# Reading a nanobody interface, substitution by substitution

The target, an endonuclease domain-containing protein from Sphingomonadales: MPTRDALLTSRARSLREQATGVEHKLWAKLRARQLMGAKFVRQFPAAGYIADFACREHMLIVELDGSQHFESAYDDVRTKALEAQSYTVLRFWNRDVIDNLEGVIGAIEAALLLAVQRWEERHKAGIGERAADD

The starting nanobody: QVQLQESGGGLVQAGDSLRLSCTTSGSLFRFFSMGWFRQAPGEEREFGASINPFGSTDYADSVKGRFTISRDNAKNTVYLQMNSLKAEDTAVYYCAAVLGTAGRNRYYYDYWGQGTQVTVSS

Predicted complex (target, then binder):
């Protein structure tokens, strides 16, 4: 008979496999700088958490969430920690990626456009370093 | 730039209806999730309702069945229809916006209006 730990591990694996399919669907549109030339990476460590996708150049994190439930205190702490490190955090439900990928991509493009505007304002004013490379 | 402007607040009697509006600047409205929050004197700002870019809505239990959130992307406007108003609905109502999926937590929202007062008296 499986132990309590083995049952929890099996459930976690099953949930990861469902989320991985949706992550692959979005990654197919983000990879290889194909979205506005932005470099996205997967499973990006930031602020003590692992983000689903990140564009470091524009300080943008994209998170996929399969939960339809109320937000937890953990999600609040996570978001605040990432934002304290100057990341903009976008969240999408897994079903929105499945049912409306074009709209999800449009929102990510909108976030990139706003990030470029902020960089141009800082660069013109000369008051901050660019978030460069990697 | 994203700017939010609320309108439609005022003084009404218990049992009345009121419709709030929030207009956003710029061409990106269709990609924003929109929320309405409210804050009574001495209280923390609390979630009322939200609508994502794809039409999905969420409501706090205290307003479910009485309030309806809706959006008109052609007018860059989100609405809150408030029916069967009660004295406990008295608050400053804030419009909020974020790219992507919204939640009930005010810390997920990046853009806020200045608020509109709703007062419900007997």
């Amino acid at each position: 008979m499986p132990t309590r730990d083995a049952l929890l591990t099996s459930r976690a694996r099953s949930l990861r496999e469902q989320a991985t399919g949706v992550e692959h669907k979005l990654w197919a549109k983000l990879r290889a700088r194909q979205l506005m030339g932005a470099k996205f990476v997967r499973q990006f460590p930031a602020a003590g958490y692992i983000a689903d996708f990140a564009c470091r150049e524009h300080m943008l994190i994209v998170e996929l969430d399969g939960s339809q439930h109320f937000e937890s205190a953990y999600d609040d702490v996570r978001t605040k920690a990432l934002e304290a490190q100057s990341y903009t955090v976008l969240r999408f439900w897994n079903r929105d990626v499945i049912d409306n990928l074009e709209g999800v991509i449009g929102a990510i493009e909108a976030a990139l456009l706003l990030a470029v505007q902020r960089w141009e304002e800082r660069h013109k004013a000369g008051i901050g370093e660019r978030a460069a490379d990697d | 730039q994203v700017q939010l402007q609320e309108s439609g607040g005022g003084l009404v009697q218990a049992g009345d209806s009121l419709r709030l509006s929030c207009t956003t600047s710029g061409s990106l409205f269709r990609f924003f999730s929109m929320g309405w929050f409210r804050q009574a004197p001495g209280e923390e700002r609390e979630f009322g309702a939200s609508i994502n870019p794809f039409g999905s809505t969420d409501y706090a239990d205290s307003v479910k069945g009485r309030f309806t959130i809706s959006r008109d992307n052609a007018k860059n406007t989100v609405y809150l229809q408030m029916n069967s108003l009660k004295a406990e609905d008295t608050a400053v109502y804030y419009c909020a916006a974020v790219l992507g999926t919204a939640g009930r937590n005010r810390y997920y929202y990046d853009y806020w209006g200045q608020g509109t007062q709703v007062t419900v008296s007997s």

The site combines helices with a strand running through target L90–W93. The binder's CDR1 rests on the helix bearing target A110, CDR2 lies by target N100 and G103, and CDR3 follows the strand and reaches target D76 and K80. Numbering is sequential along each chain, with no antibody scheme.

All structures and binding effects here are computed rather than measured. Each variant is built on, and compared with, the best design so far, called the template. Substitutions always refer to the binder.

## G100T and G103S

Problem: In CDR3, G100 grazes target R91, F92 and A107, while binder G103 has no steady partner. Does the G100T/G103S variant bind better or worse?

Solution: Far worse, by prediction, so the template stays. Binder T100 hydrogen-bonds to the target R91 backbone and binder S103 to target W93. However, the pose shifts, binder T101 loses its hold on W93, and binder N105 lets go of target D76. The loop may need glycine's small size or flexibility.

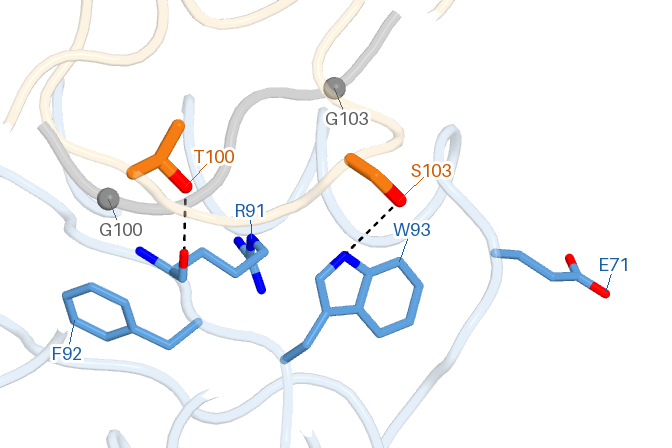
G100T and G103S near target R91, F92 and W93, with old side chains gray, new ones orange and target residues blue. The close-ups each come from a single predicted structure, whose polar contacts are dashed; a bond that most other predictions lack is treated as absent in the text.

## F31L and R104Y

Problem: F31 in CDR1 rests on target G106, A107 and A110; R104 in CDR3 makes no lasting contact. How do F31L and R104Y affect complex formation?

Solution: It is predicted to be strongly disfavoured. In a shifted pose, binder L31 leaves target G106 and reaches A111 and L114, while binder Y104 finds no partner. Binder T101 picks up target D96 but loses contacts with R91 and W93, and the bond to target D76 disappears. A flat ring at position 31 may help seat the binder.

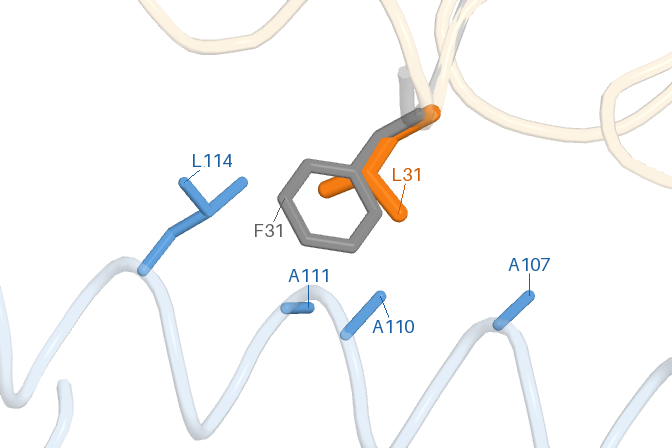
F31L by target A107, A110, A111 and L114, with the old binder laid onto the new pose.

## G100L and N105R

Problem: Binder G100 skims the target strand, and N105 hydrogen-bonds to target D76. What outcome is expected from G100L with N105R?

Solution: Probably greatly diminished binding. No reliable pose emerges. Arginine could in principle pair with aspartate, so crowding by leucine is the more tempting explanation, though neither substitution is tested alone.

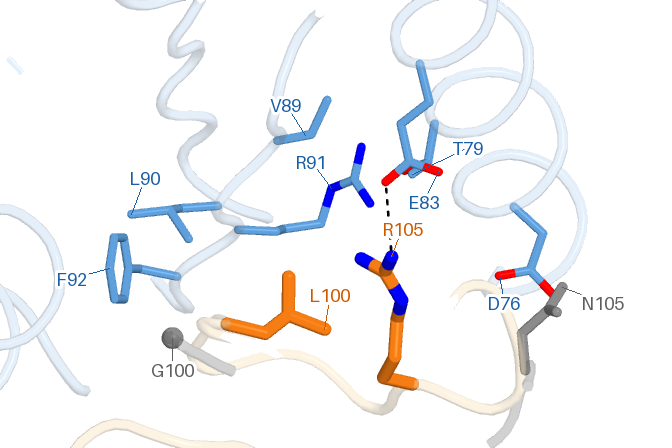
G100L and N105R near target D76, L90, R91 and F92.

## F54L and Y108R

Problem: F54 in CDR2 covers target N100 and G103, and Y108 in CDR3 leans on target R91. Is binding lower or higher after F54L and Y108R?

Solution: Predicted binding is higher, and this variant becomes the template. Binder L54 keeps only target N100, binder R108 still lies against target R91 despite their shared charge, and binder L99 gains target A107. The contacts do not clearly explain the gain, although nearby target acids may offset the repulsion.

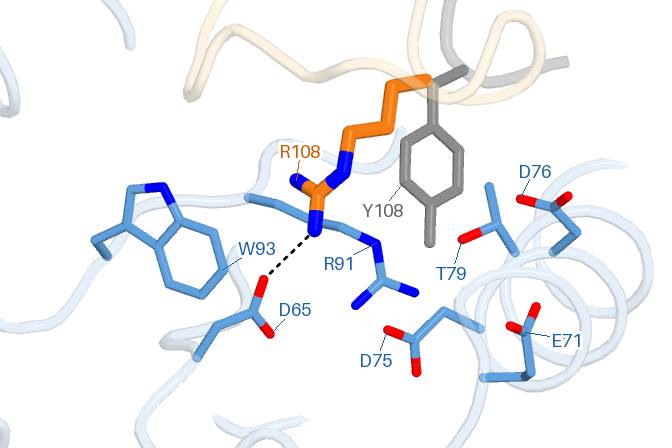
Y108R among target D65, E71, D75, R91 and W93.

## T101R and N105S

Problem: In CDR3, T101 hydrogen-bonds to the backbone of target R91 and W93 and rests on W93; N105 bonds to target D76. Does the T101R/N105S variant gain or lose affinity?

Solution: It gains predicted affinity and becomes the template. Binder R101 keeps the backbone pairing with target R91, lies along R91, F92 and W93, and forms salt bridges with target D65 and D75. These plausibly outweigh the like charge of R91. Binder S105 preserves the D76 bond and binder Q1 gains one to target E121, so the credit may be shared.

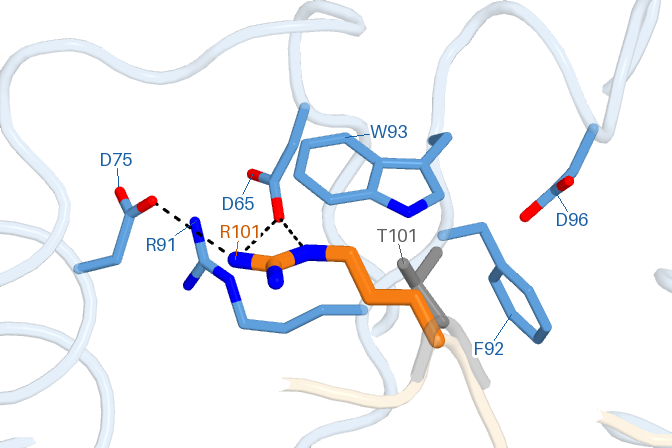
T101R with target D65, D75, R91, F92 and W93.

## R101L and Y111L

Problem: Binder R101 bridges target D65 and D75, while Y111 in CDR3 brushes target L114 and R118. Would the R101L/Y111L variant bind better or worse?

Solution: It is predicted to bind far worse. The model cannot place it with confidence. Leucine cannot form salt bridges, a likely cost, though losing the tyrosine may also matter.

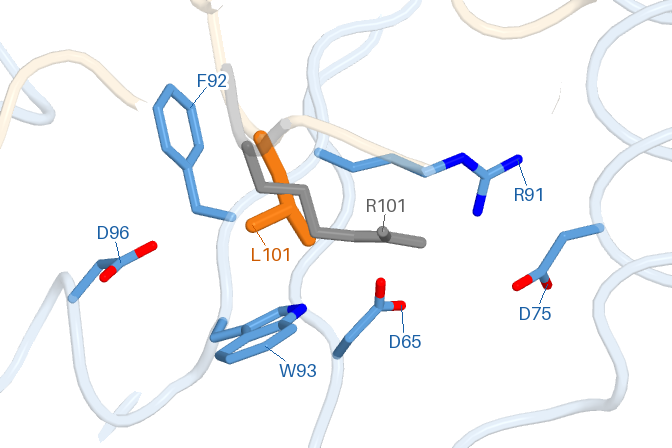
R101L near target D65, D75, R91 and W93.

## L28E and Y107K

Problem: L28 in CDR1 sits on target A110 and L114, and Y107 in CDR3 lies against target D76 and K80. What do L28E and Y107K do to complex formation?

Solution: The prediction strongly disfavours it. No dependable pose is found. Glutamate would bring charge to a nonpolar patch, and lysine would replace a broad ring beside positive target K80; either could be costly.

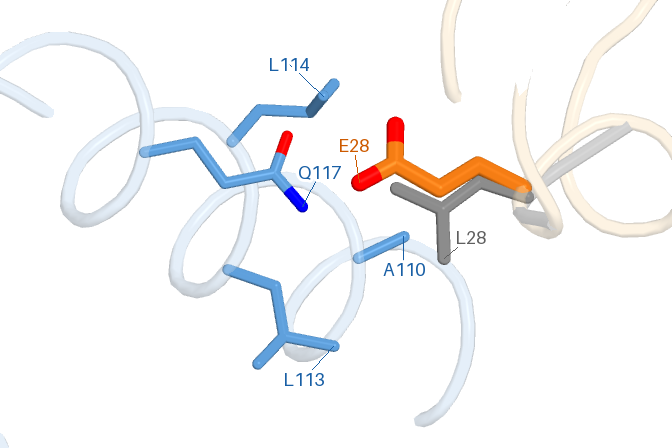
L28E near target A110, L113 and L114, laid onto the template's pose.

## P53Q and L54F

Problem: In CDR2, P53 has no steady contact and L54 touches target N100. What is expected from P53Q with L54F?

Solution: Probably improved binding, and both substitutions carry forward. Binder Q53 hydrogen-bonds to the backbone of target G103, while the restored F54 spreads over target D96, N100 and G103. Glycine leaves its backbone accessible, which may suit both an amide and a flat ring.

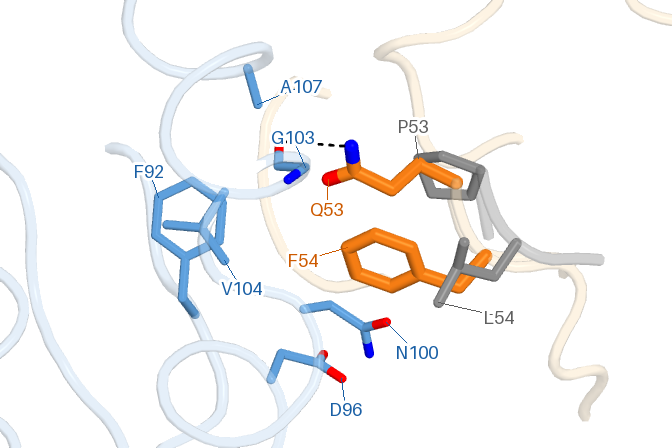
P53Q and L54F by target D96, N100 and G103.

## G100M and Y111I

Problem: Binder G100 lightly touches target R91 and F92, as Y111 does target L114 and R118. Is binding lower or higher after G100M and Y111I?

Solution: Much lower, in the model. The pose is unresolved. Threonine, leucine and methionine at binder position 100 all accompany large predicted losses, suggesting little room beside the strand, although each comes with a second substitution.

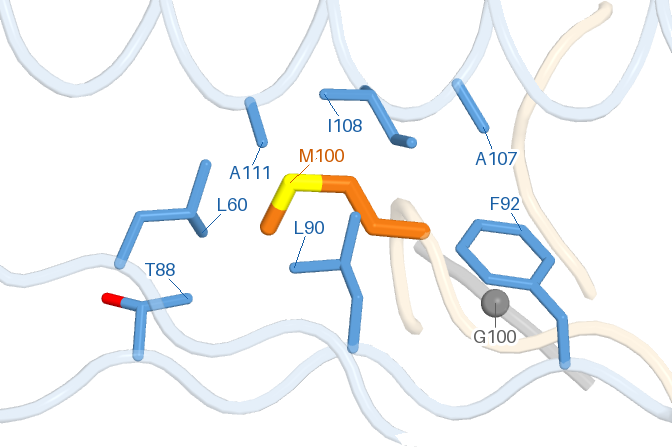
G100M near target L90, F92 and A107, laid onto the template's pose.

## Q53N and L99I

Problem: Binder Q53 bonds to the target G103 backbone, and L99 in CDR3 nestles against target L90, A110 and A111. Does the Q53N/L99I variant gain or lose affinity?

Solution: It loses predicted affinity. Binder I99 keeps those contacts and adds target A107, but binder N53 has no steady partner. Asparagine, one carbon shorter than glutamine, probably cannot reach the backbone.

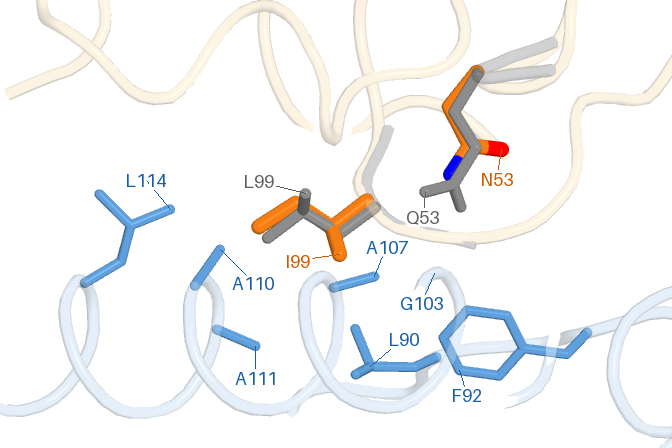
Q53N and L99I with target L90, G103, A107, A110 and A111.

## L28M and F31L

Problem: Binder L28 covers target A110 and L114, and F31 covers target G106, A107 and A110. Does the L28M/F31L variant bind better or worse?

Solution: The prediction is far worse. No trustworthy pose results. Both replacements are hydrophobic, so shape appears to matter on this helix as well as nonpolar character.

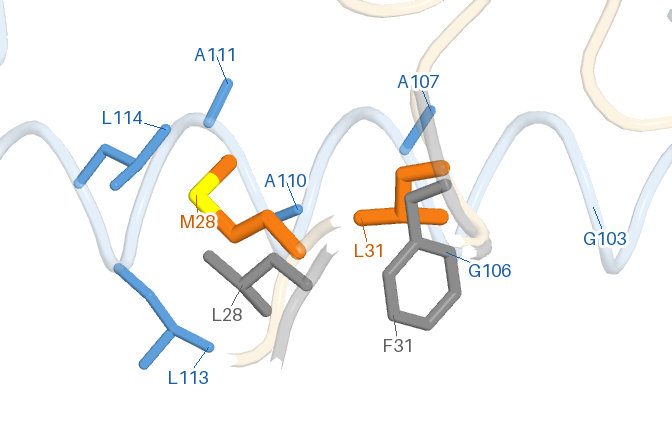
L28M and F31L near target G106, A107, A110 and L114, laid onto the template's pose.

## F54V and R101G

Problem: Binder F54 spans target D96, N100 and G103, while R101 engages the strand and target D65 and D75. How do F54V and R101G affect complex formation?

Solution: It is predicted to be heavily disfavoured. The binder's placement becomes uncertain. Glycine removes the side chain that supplies salt bridges and strand packing, probably a major cost, and valine offers less surface than phenylalanine.

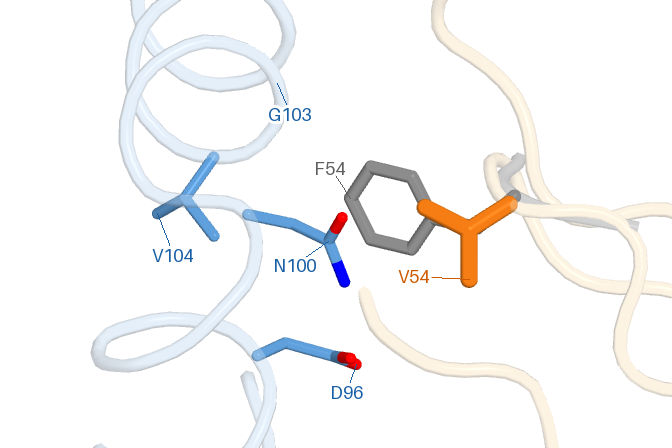
F54V near target D96, N100 and G103, laid onto the template's pose.

## F54V and Y107M

Problem: Binder F54 lies over target D96, N100 and G103, and Y107 over target D76 and K80. What is expected from F54V with Y107M?

Solution: Probably much weaker binding. Binder V54 only grazes target N100, binder M107 keeps only target K80, and binder Q53 loses its backbone bond. Thinner contact in both loops may be responsible, but their shares cannot be separated.

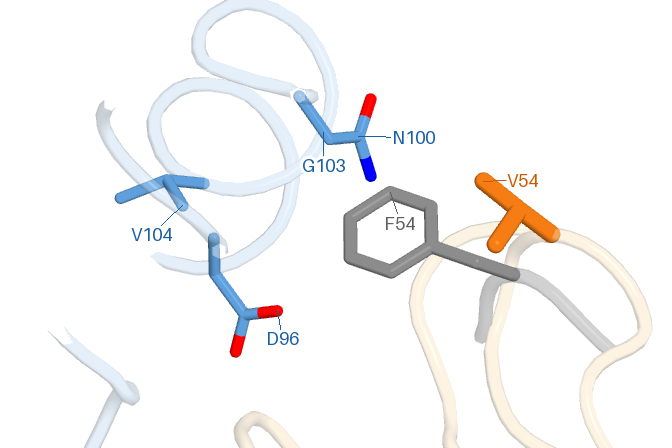
F54V beside target D96, N100, G103 and V104.

## L28T and R101S

Problem: Binder L28 contacts target A110 and L114, and R101 pairs with target D65 and D75. Is binding lower or higher after L28T and R101S?

Solution: Lower, as computed. Binder T28 loses target L114. Binder S101 gives up the salt bridges but keeps the backbone pairing and hydrogen-bonds to target D96 and the W93 backbone. Binder A102 also bonds to W93, while binder R108 rests on W93 and takes over target D65. This polar network may explain why the loss is milder than in the variants with leucine or glycine at 101.

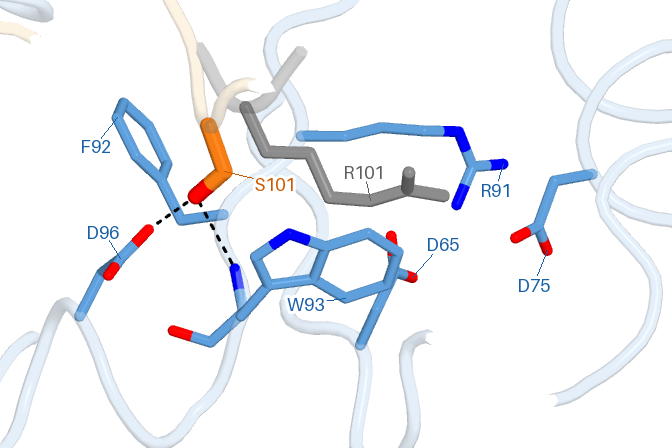
R101S with target D65, D75, R91, W93 and D96.

## F31H and F54T

Problem: Binder F31 rests on target G106, A107 and A110, and F54 on target D96, N100 and G103. Does the F31H/F54T variant gain or lose affinity?

Solution: Neither; predicted affinity is about the same, and the template stays. Binder H31 keeps target G106 and A110, perhaps because it too is a flat ring. Binder T54 hardly reaches target N100, while binder Q53 settles against target G103. A ring at 54 thus seems dispensable, which cautions against blaming the valine variants' losses on size alone.

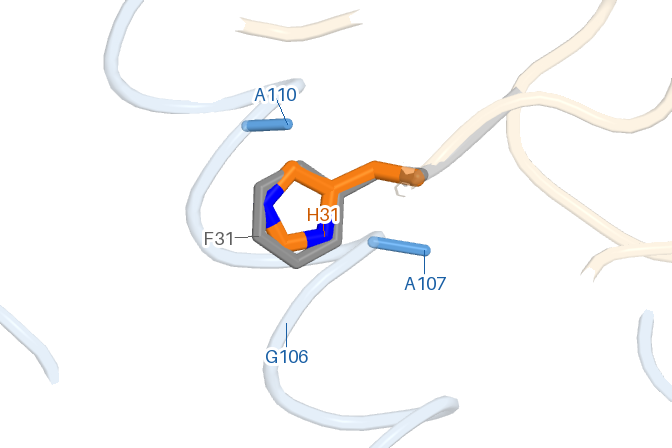
F31H against target G106, A107 and A110.

## F31M and F32M

Problem: In CDR1, F31 covers target G106, A107 and A110, while F32 brushes target L114. Would the F31M/F32M variant bind better or worse?

Solution: Predicted binding drops sharply. Binder M31 keeps only target G106, and M32 has no lasting contact. Farther away, binder Q53 loses its backbone bond and Y107 leaves target D76. Flexible chains may support the binding surface less well than rings.

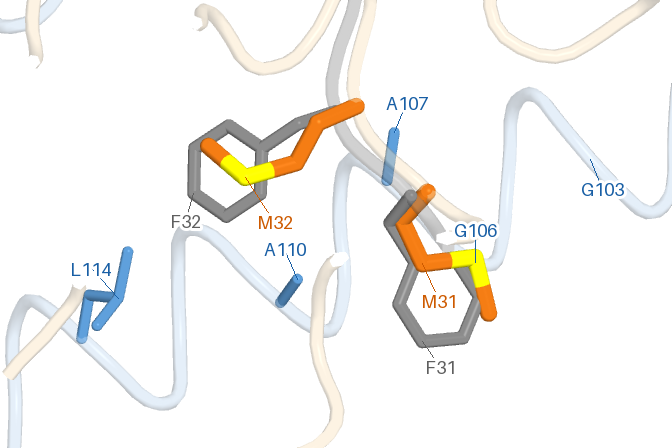
F31M and F32M near target G106, A107, A110 and L114.

## L99F and D110L

Problem: In CDR3, L99 meets target L90, A110 and A111, and D110 sits near the like-charged target E83. How do L99F and D110L affect complex formation?

Solution: It is predicted to be disfavoured. Binder F99 adds target L114, and binder L110 removes the charge clash while just touching target E83 and T88. These contacts leave the loss unexplained; the ring may fit poorly, or aspartate may support the loop's shape.

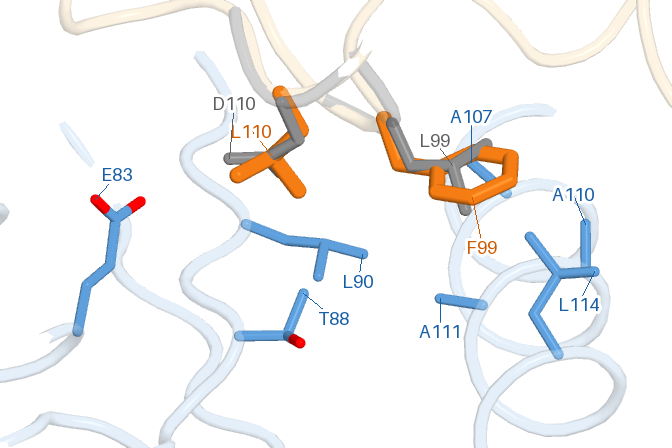
L99F and D110L with target E83, L90, A110, A111 and L114.

## What this target wants

The best design carries P53Q, T101R, N105S and Y108R, with F54 restored. It has a confidently modelled interface and is predicted to bind far better than the start.

Its sequence: QVQLQESGGGLVQAGDSLRLSCTTSGSLFRFFSMGWFRQAPGEEREFGASINQFGSTDYADSVKGRFTISRDNAKNTVYLQMNSLKAEDTAVYYCAAVLGRAGRSRYRYDYWGQGTQVTVSS

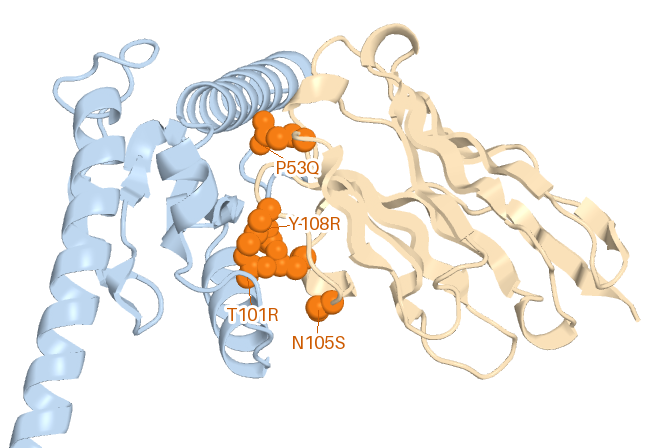
The final complex, with the target pale blue, the binder pale orange and side chains that differ from the start as orange spheres.

Because substitutions come in pairs, single-position preferences are inferences. On the target's nonpolar patch around A110, the predictions favor leucine at binder 28 and 99 and a flat ring, phenylalanine or histidine, at 31. At target G103 they favor binder Q53, long enough to reach the backbone. Its neighbour F54 adds packing but appears replaceable.

Along the strand, the predictions favor glycine at binder 100 and arginine at 101, which combines backbone pairing with salt bridges to target D65 and D75. They also favor keeping a small hydrogen-bonding residue at binder 105 for target D76 and tyrosine at 107 over target D76 and K80. Binder R108 is accommodated beside target R91.

They argue against bulk at binder 100, charge at 28, aliphatic chains at 31, and leucine or glycine at 101. An added contact or a removed charge clash does not by itself ensure better predicted binding.